# Tuning a nanobody against a guanylate cyclase domain protein

The target is a guanylate cyclase domain-containing protein from Thermomonosporaceae: MNRTIIGTDIVGFGHDRRRDAGTQAFLRDRMYGVLSDAFKITGLPWEDCRFEDRGDGVLIITPLDVDPAEAMDPLAHHLAALLRHANRLANPISRLRLRVAVHSGRVHEDPFGVHGDAVNHMARLLDAAAFKDAIEDAGADVGLLVSGALFGEATAASIMVNPAAYREIEVTNKETRTVAHLWLSA

The starting binder is a 125-residue nanobody (VHH): DVQLVESGGGLVNPGGSLRLSCAASGRTSSILATGWFRQAPGKEREFVVAINFQGKTKDAVSLEGRFTISRDNAKNTVYLQINSLRPEDTAVYYCASARDSYLDFVDEEEFYQYWGQGTLVTVSS

Predicted complex (target, then binder):
Amino acid sequence: MNRTIIGTDIVGFGHDRRRDAGTQAFLRDRMYGVLSDAFKITGLPWEDCRFEDRGDGVLIITPLDVDPAEAMDPLAHHLAALLRHANRLANPISRLRLRVAVHSGRVHEDPFGVHGDAVNHMARLLDAAAFKDAIEDAGADVGLLVSGALFGEATAASIMVNPAAYREIEVTNKETRTVAHLWLSA
Amino acid sequence: DVQLVESGGGLVNPGGSLRLSCAASGRTSSILATGWFRQAPGKEREFVVAINFQGKTKDAVSLEGRFTISRDNAKNTVYLQINSLRPEDTAVYYCASARDSYLDFVDEEEFYQYWGQGTLVTVSS
Repeated sequence: MNRTIIGTDIVGFGHDRRRDAGTQAFLRDRMYGVLSDAFKITGLPWEDCRFEDRGDGVLIITPLDVDPAEAMDPLAHHLAALLRHANRLANPISRLRLRVAVHSGRVHEDPFGVHGDAVNHMARLLDAAAFKDAIEDAGADVGLLVSGALFGEATAASIMVNPAAYREIEVTNKETRTVAHLWLSA
Repeated sequence: DVQLVESGGGLVNPGGSLRLSCAASGRTSSILATGWFRQAPGKEREFVVAINFQGKTKDAVSLEGRFTISRDNAKNTVYLQINSLRPEDTAVYYCASARDSYLDFVDEEEFYQYWGQGTLVTVSS
């Protein structure tokens, strides 16, 4: 049974030397609040997900029977609106910007965490240089990157996903290339 | 990068009550679950109770609900209330924190990344 796998990273979290420990704590608290609100508005079952804090962001695994399309356009739109509101008085140091990667696949769970090929695939999407470059070039507060497999399945099966809102990007690691689909907030 | 300090241990009479504290410092926003364990002399450390960041709890069935966990986020502190104390509750009590919220594994020691040094509770016979 497939699970929806969602990874988030705070843009510039560990690389902006102007962000001291207090600013980092603020950004992390804001991330969790915005994610919680966005999940609840979207109808994603926040209370039943597994969360693993990763420092720069969080790994989220939904329960079975969640339609992964809900984590695409519907979630992205709510995140963008919530971040626009949260950032209205922010300066560049306190502005919260998020990269979000979404994949669907099998996960393996034990006391040490969540692992498996699908989790690794999501992590590669989240860390992809093409993804990081695209969000910076657009100056967007939210980037959502959806795996090619999930995008194909969701657009074939669900009307809640607008394929025209995404653009195709190539994600390259050392020996492999894959296609993913990018949504950027305005 | 999380540090945990337990306090509140001591000598108590049977039937009494005690509240233990687990104060967290450092990168406390990474704490998605906090658990209490105890180790009696000559025995293996055992799970007592845990709470995750969403406020859900799991307790060891064998302890008959005498142990209650609560959290004060403003103070970054988790409490363990122990009621109707018995001599067999004599143990070193440890708190532990995890970067994972999943209640199914909170009774496993490997689930936790940071541990306190423990506080001794002695129940007189």

The site centers on the target's strand R50, F51, E52 and D53. Helical residues, including R28, Y32, W46, E47 and D48, lie nearby, as does a turn spanning E109 to G113. The nanobody's CDR1 reaches R28 and the strand, CDR2 covers W46 to D48 and F51, and CDR3 pairs with the strand's backbone and extends to the turn.

All structures here are models, so every effect on binding is a prediction rather than a measurement. Numbering is sequential along each chain, not by an antibody scheme. Each mutant changes the nanobody and is compared with the working design, the strongest candidate up to that point.

## 1. L32P

Binder L32, in CDR1, rests against target F51, E52 and D53. Proline here is expected to hurt binding badly, and the mutant has no reliable modeled pose. Proline is shorter than leucine and constrains the backbone, so it may both vacate the contact and distort the loop. L32 stays.

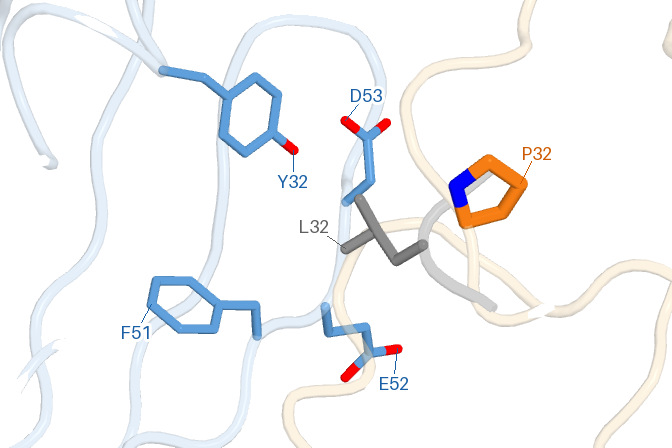
L32P, overlaid on the earlier design's pose, beside target Y32, F51, E52 and D53, with the old side chain gray, the new one orange and target residues blue. These views use one predicted model apiece and draw its polar contacts as dashes; some don't hold up in repeat predictions, and the text doesn't count them.

## 2. D100N

In CDR3, binder D100 forms a salt bridge with target R50 but also sits near the like charge of target E52. The switch to asparagine is expected to help, and this mutant becomes the working design.

N100 only grazes target R50, F51, E52 and G113, and binder F105 loses its contact with R50. Relief from repulsion by E52 probably outweighs the lost salt bridge: a charge has to suit all its neighbors.

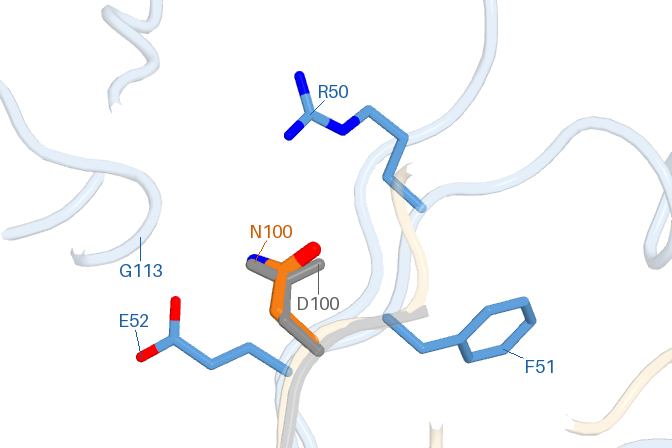
D100N with target R50, F51, E52 and G113.

## 3. L32Y

Binder L32 now touches target Y32 as well as F51, E52 and D53. Tyrosine in its place is expected to hurt severely, so leucine is retained. The complex cannot be modeled with confidence, which leaves no contacts to inspect, but a rigid ring tipped with a hydroxyl may not fit the space.

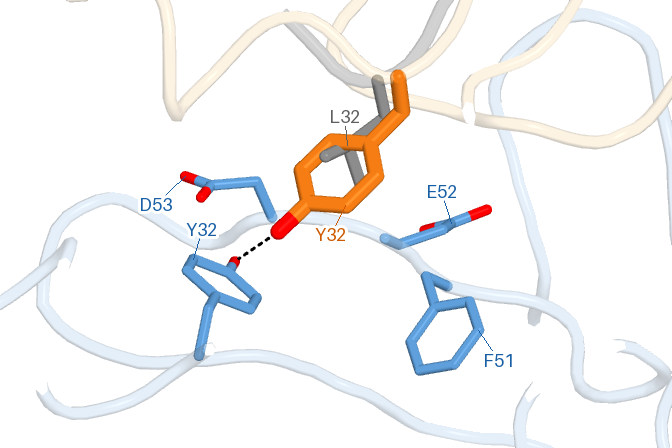
L32Y with target Y32, F51, E52 and D53.

## 4. E108V

Binder E108, in CDR3, only brushes target P111. Valine is expected to make no real difference, and the working design keeps E108. V108 does settle against the proline ring, a natural nonpolar partner, but this contact may be too peripheral to matter.

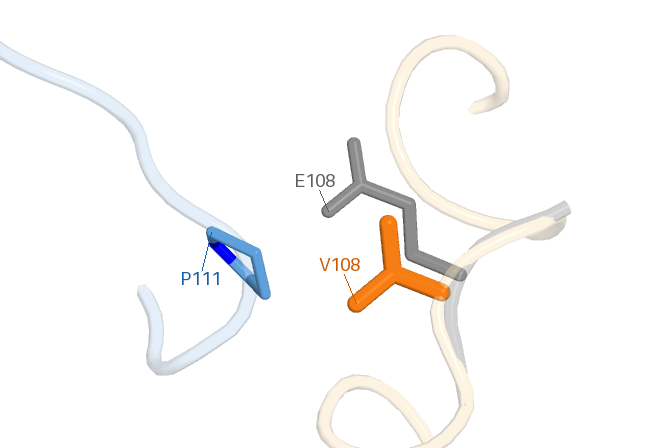
E108V next to target P111.

## 5. Q54H

In CDR2, binder Q54 hydrogen-bonds to the backbone of target W46 and lies against E47 and F51. With histidine, predicted binding holds steady, and the mutation is not adopted.

H54 preserves those interactions and adds contact with W46, while binder D104 gains a salt bridge to target R50. One polar side chain seems simply to stand in for another, with no net return from the extra contacts.

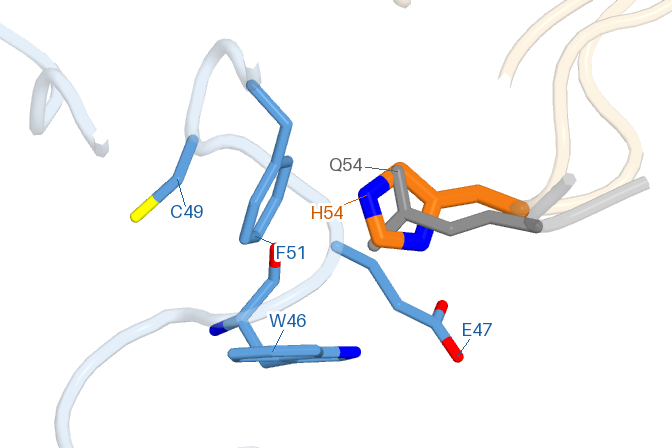
Q54H among target W46, E47, C49 and F51.

## 6. S30N

Binder S30, in CDR1, sits against target D53. Lengthening it to asparagine is expected to hurt, so serine remains.

N30 trades the D53 contact for a hydrogen bond to target R28, and binder L32 loses touch with target Y32. The larger side chain may nudge CDR1 out of position, costing more than the new bond provides.

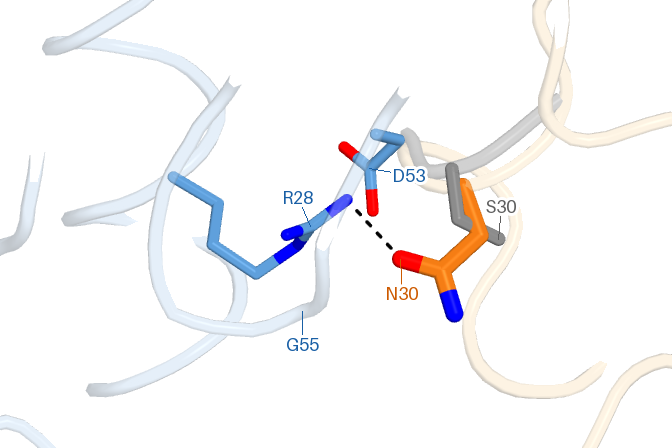
S30N with target R28, D53 and G55.

## 7. N100S

Binder N100 makes only light contact with target R50, F51, E52 and G113. Serine is expected to neither help nor hurt, and asparagine stays.

S100 skims F51 and E52. Binder Y102 gains contact with target F51, and binder D104 pairs with target R50 while nearing the like charge of E109. That serine does as well as asparagine supports the idea that removing aspartate's charge is what counts.

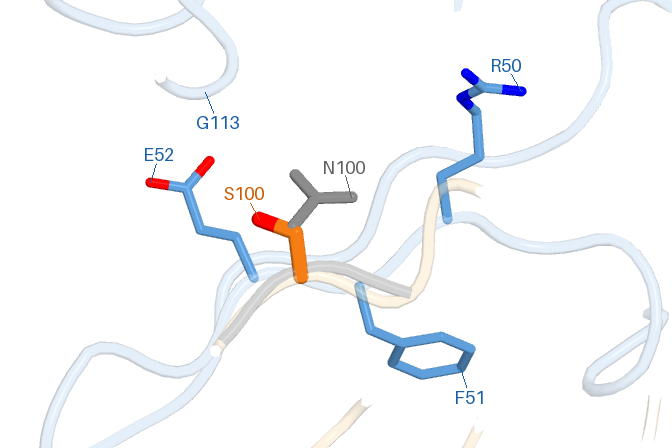
N100S with target R50, F51, E52 and G113.

## 8. F53D

Binder F53, in CDR2, nestles against the aromatic target residues W46 and F51. A large loss of binding is expected with aspartate, and the mutant is set aside.

The new side chain scarcely reaches F51, and binder L32 parts from target Y32. Binder R99 gains a salt bridge to target D53, and binder Y102 a hydrogen bond to target E109, but neither compensates. The likely cost is leaving a hydrophobic patch uncovered beside a charge.

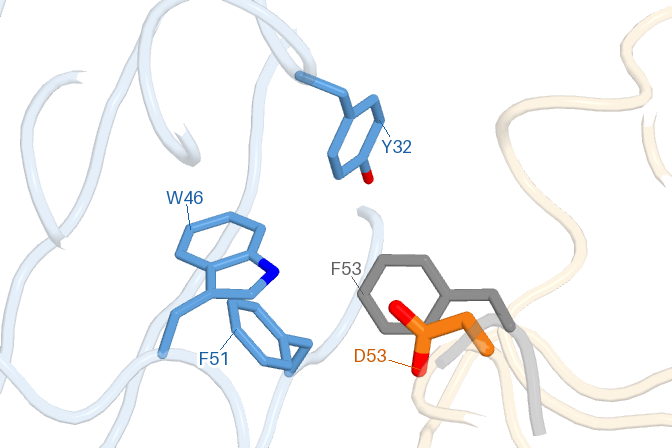
F53D with target Y32, W46 and F51.

## 9. S101Y

Binder S101, in CDR3, lies close against target F51, with a backbone-to-backbone hydrogen bond and another from its hydroxyl to the F51 backbone. Tyrosine is expected to hurt greatly and gives no dependable pose, so S101 is kept. Where backbones approach this closely, there is probably no room for a ring, and serine's own hydrogen bond would be lost too.

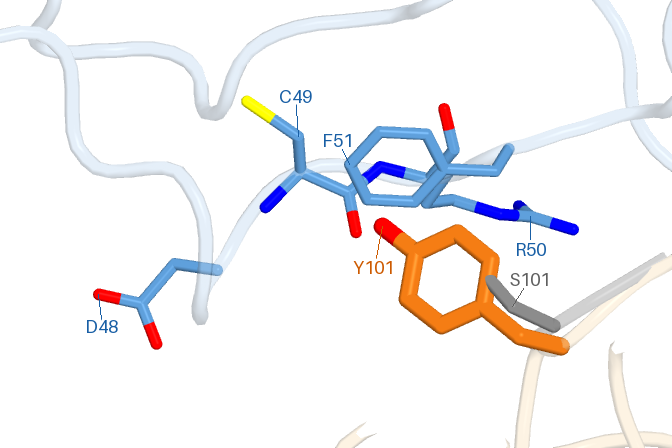
L-to-S lettering aside, S101Y is overlaid on the earlier design's pose beside target D48, C49, R50 and F51.

## 10. L32F

Binder L32, in contact with target Y32, F51, E52 and D53, becomes phenylalanine. This is expected to hurt, though less than tyrosine does, and leucine stays.

F32 keeps Y32, F51 and D53 but loses E52, while binder Q54 gains a hydrogen bond to the backbone of target E47. A ring without a hydroxyl seems easier to accommodate, yet still a poorer match than leucine.

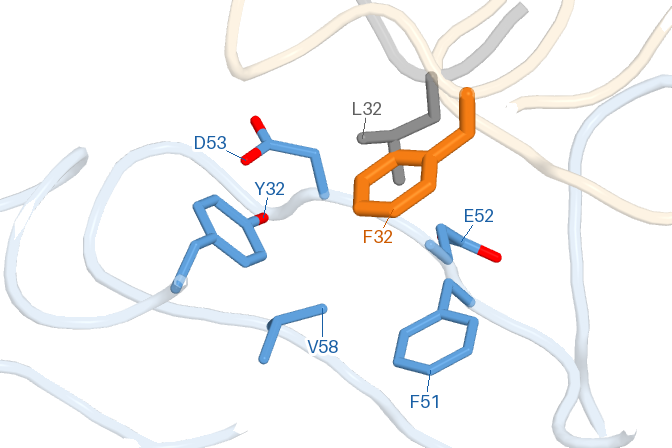
L32F with target Y32, F51, E52, D53 and V58.

## 11. E108Y

Tyrosine replaces binder E108, which has only a glancing contact with target P111. Binding is expected to be essentially unchanged, so the working design stands. Y108 leans on P111, as valine does. With acidic, branched and aromatic residues all faring alike, this position appears to contribute little.

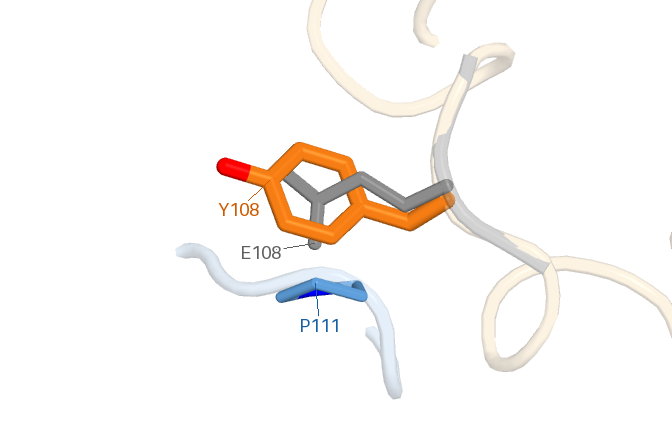
E108Y next to target P111.

## 12. Y102S

Binder Y102, in CDR3, lies against target R50. Shrinking it to serine is expected to help, and the working design now carries D100N+Y102S.

S102 stays in contact with R50 and adds a hydrogen bond to it, while binder N100 gains a hydrogen bond to target E52. Removing the ring plausibly lets CDR3 settle against the strand, where short polar groups can meet its charged side chains.

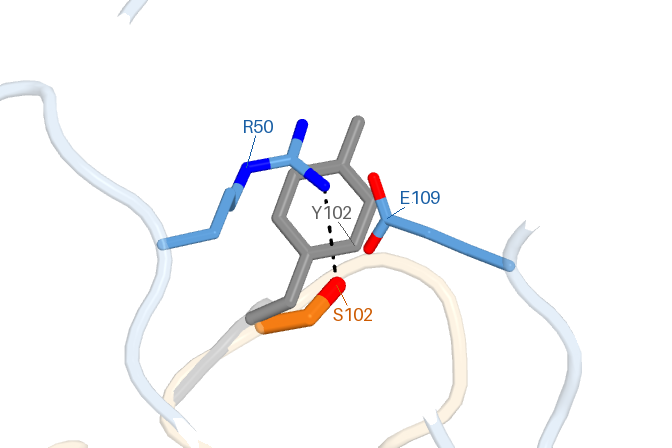
Y102S with target R50 and E109.

## 13. Q54L

In the current working design, binder Q54 hydrogen-bonds to the backbone of target W46 and touches E47. Leucine is expected to help, and it joins the working design.

L54 gives up the hydrogen bond and rests against target E47 and F51. Histidine also reaches F51 without benefit, so the gain may come from placing a fully nonpolar group there, next to binder F53. An exposed hydrogen bond can be worth little when water offers a substitute.

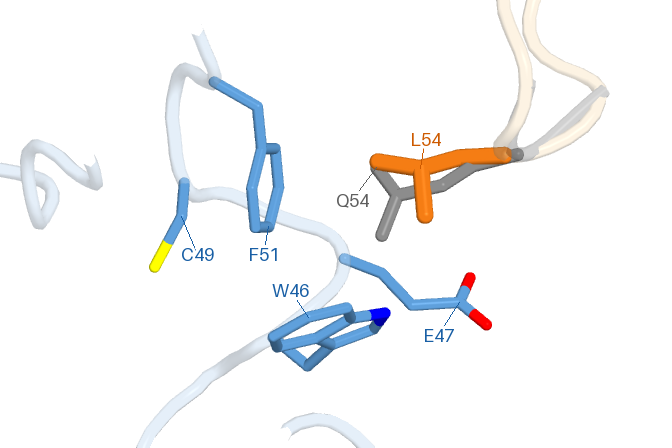
Q54L among target W46, E47, C49 and F51.

## 14. R27Q

Binder R27, in CDR1, touches target F13 and R28 and hydrogen-bonds to Q24, but shares R28's positive charge. No appreciable change is expected from glutamine, and R27 stays.

Q27 retains only a faint contact with Q24. Binder R99 gains a salt bridge to target D53, and binder L54 loses contact with target F51. Relief from repulsion may roughly cancel the lost interactions, so removing a like charge does not always pay.

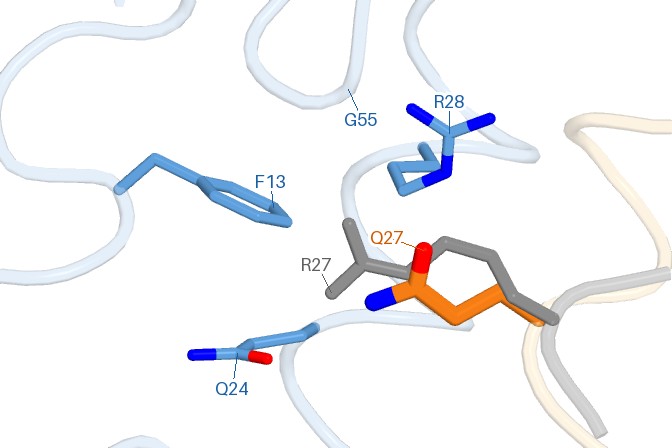
R27Q with target F13, Q24, R28 and G55.

## 15. N100F

Binder N100 now hydrogen-bonds to target E52. Putting phenylalanine here is expected to hurt, and asparagine is retained.

F100 spreads across target E52, F112 and G113. Binder R99 gains a salt bridge to target E52 and a hydrogen bond to the D53 backbone, while binder R27 loses its bond to target Q24. Despite the added contacts, a bulky nonpolar ring probably suits E52's surroundings less well than a small, neutral polar group.

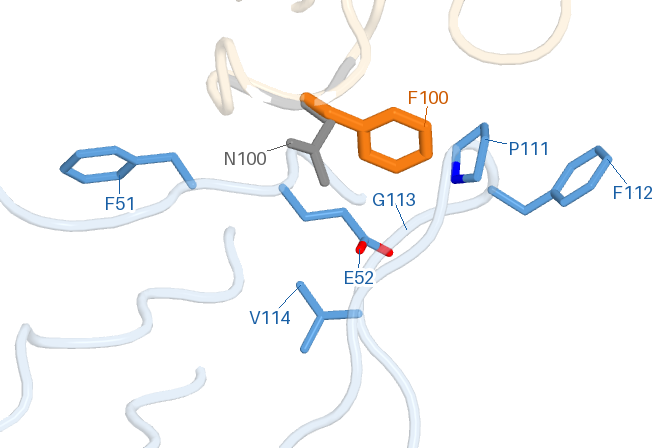
N100F with target F51, E52, P111, F112, G113 and V114.

## 16. F53R

Arginine replaces binder F53, which covers target W46 and F51. The change is expected to hurt heavily and is not kept.

R53 holds no stable contact with the target. Elsewhere, binder R99 and S102 gain contact with target D53 and R50, respectively, and binder D104 approaches the like charge of target E109. Since either charge fares poorly at binder position 53, the lost aromatic contact is the likely common cause.

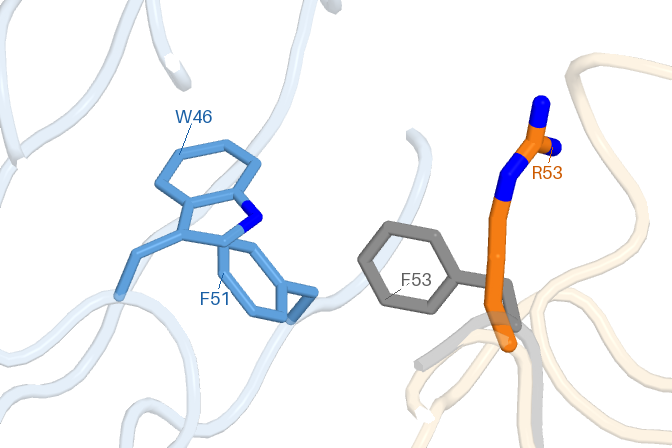
F53R with target W46 and F51.

## 17. L32V

Binder L32, seated against target Y32, F51, E52 and D53, is shortened to valine. Expected binding drops sharply, so leucine remains.

V32 only just reaches Y32, F51 and D53, and binder R27 loses its hydrogen bond to target Q24. Valine is hydrophobic but apparently too short. Taken with proline and the aromatics, it suggests that this spot selects for leucine's length and shape.

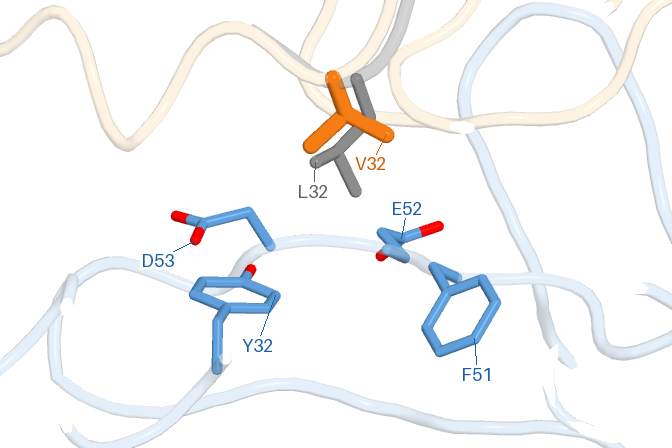
L32V with target Y32, F51, E52 and D53.

## The final design

The best design overall carries Q54L+D100N+Y102S: DVQLVESGGGLVNPGGSLRLSCAASGRTSSILATGWFRQAPGKEREFVVAINFLGKTKDAVSLEGRFTISRDNAKNTVYLQINSLRPEDTAVYYCASARNSSLDFVDEEEFYQYWGQGTLVTVSS

Its interface is modeled with confidence, and it is predicted to bind far better than the starting nanobody.

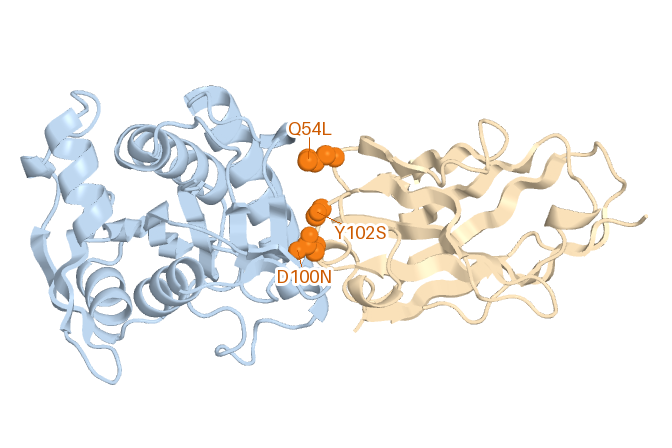
The whole final complex, with the target pale blue, the binder pale orange and the side chains that differ from the start as orange spheres.

## What this target wants from a binder

The predictions favor nonpolar cover around target F51 and its neighbors Y32 and W46. That means leucine at binder position 32, phenylalanine at 53 and leucine at 54.

Along the target's R50 to D53 strand, they favor backbone pairing through binder R99 and S101, supported by small, neutral polar side chains: asparagine or serine at binder position 100, facing target E52, and serine at 101 and at 102, the latter facing target R50.

Binder positions 27 and 108 tolerate the substitutions tried, without predicted gain. In the final model, binder K56 and D104 pair with target D48 and R50, and binder F105 and E110 touch the target's turn, but no mutant tests these residues directly.

The predictions argue against resizing binder L32, placing a charge at 53 or an acid at 100, enlarging S30, and putting aromatic rings at 100 to 102. Above all, they favor side chains that fit the local shape and charge over those that merely add contacts.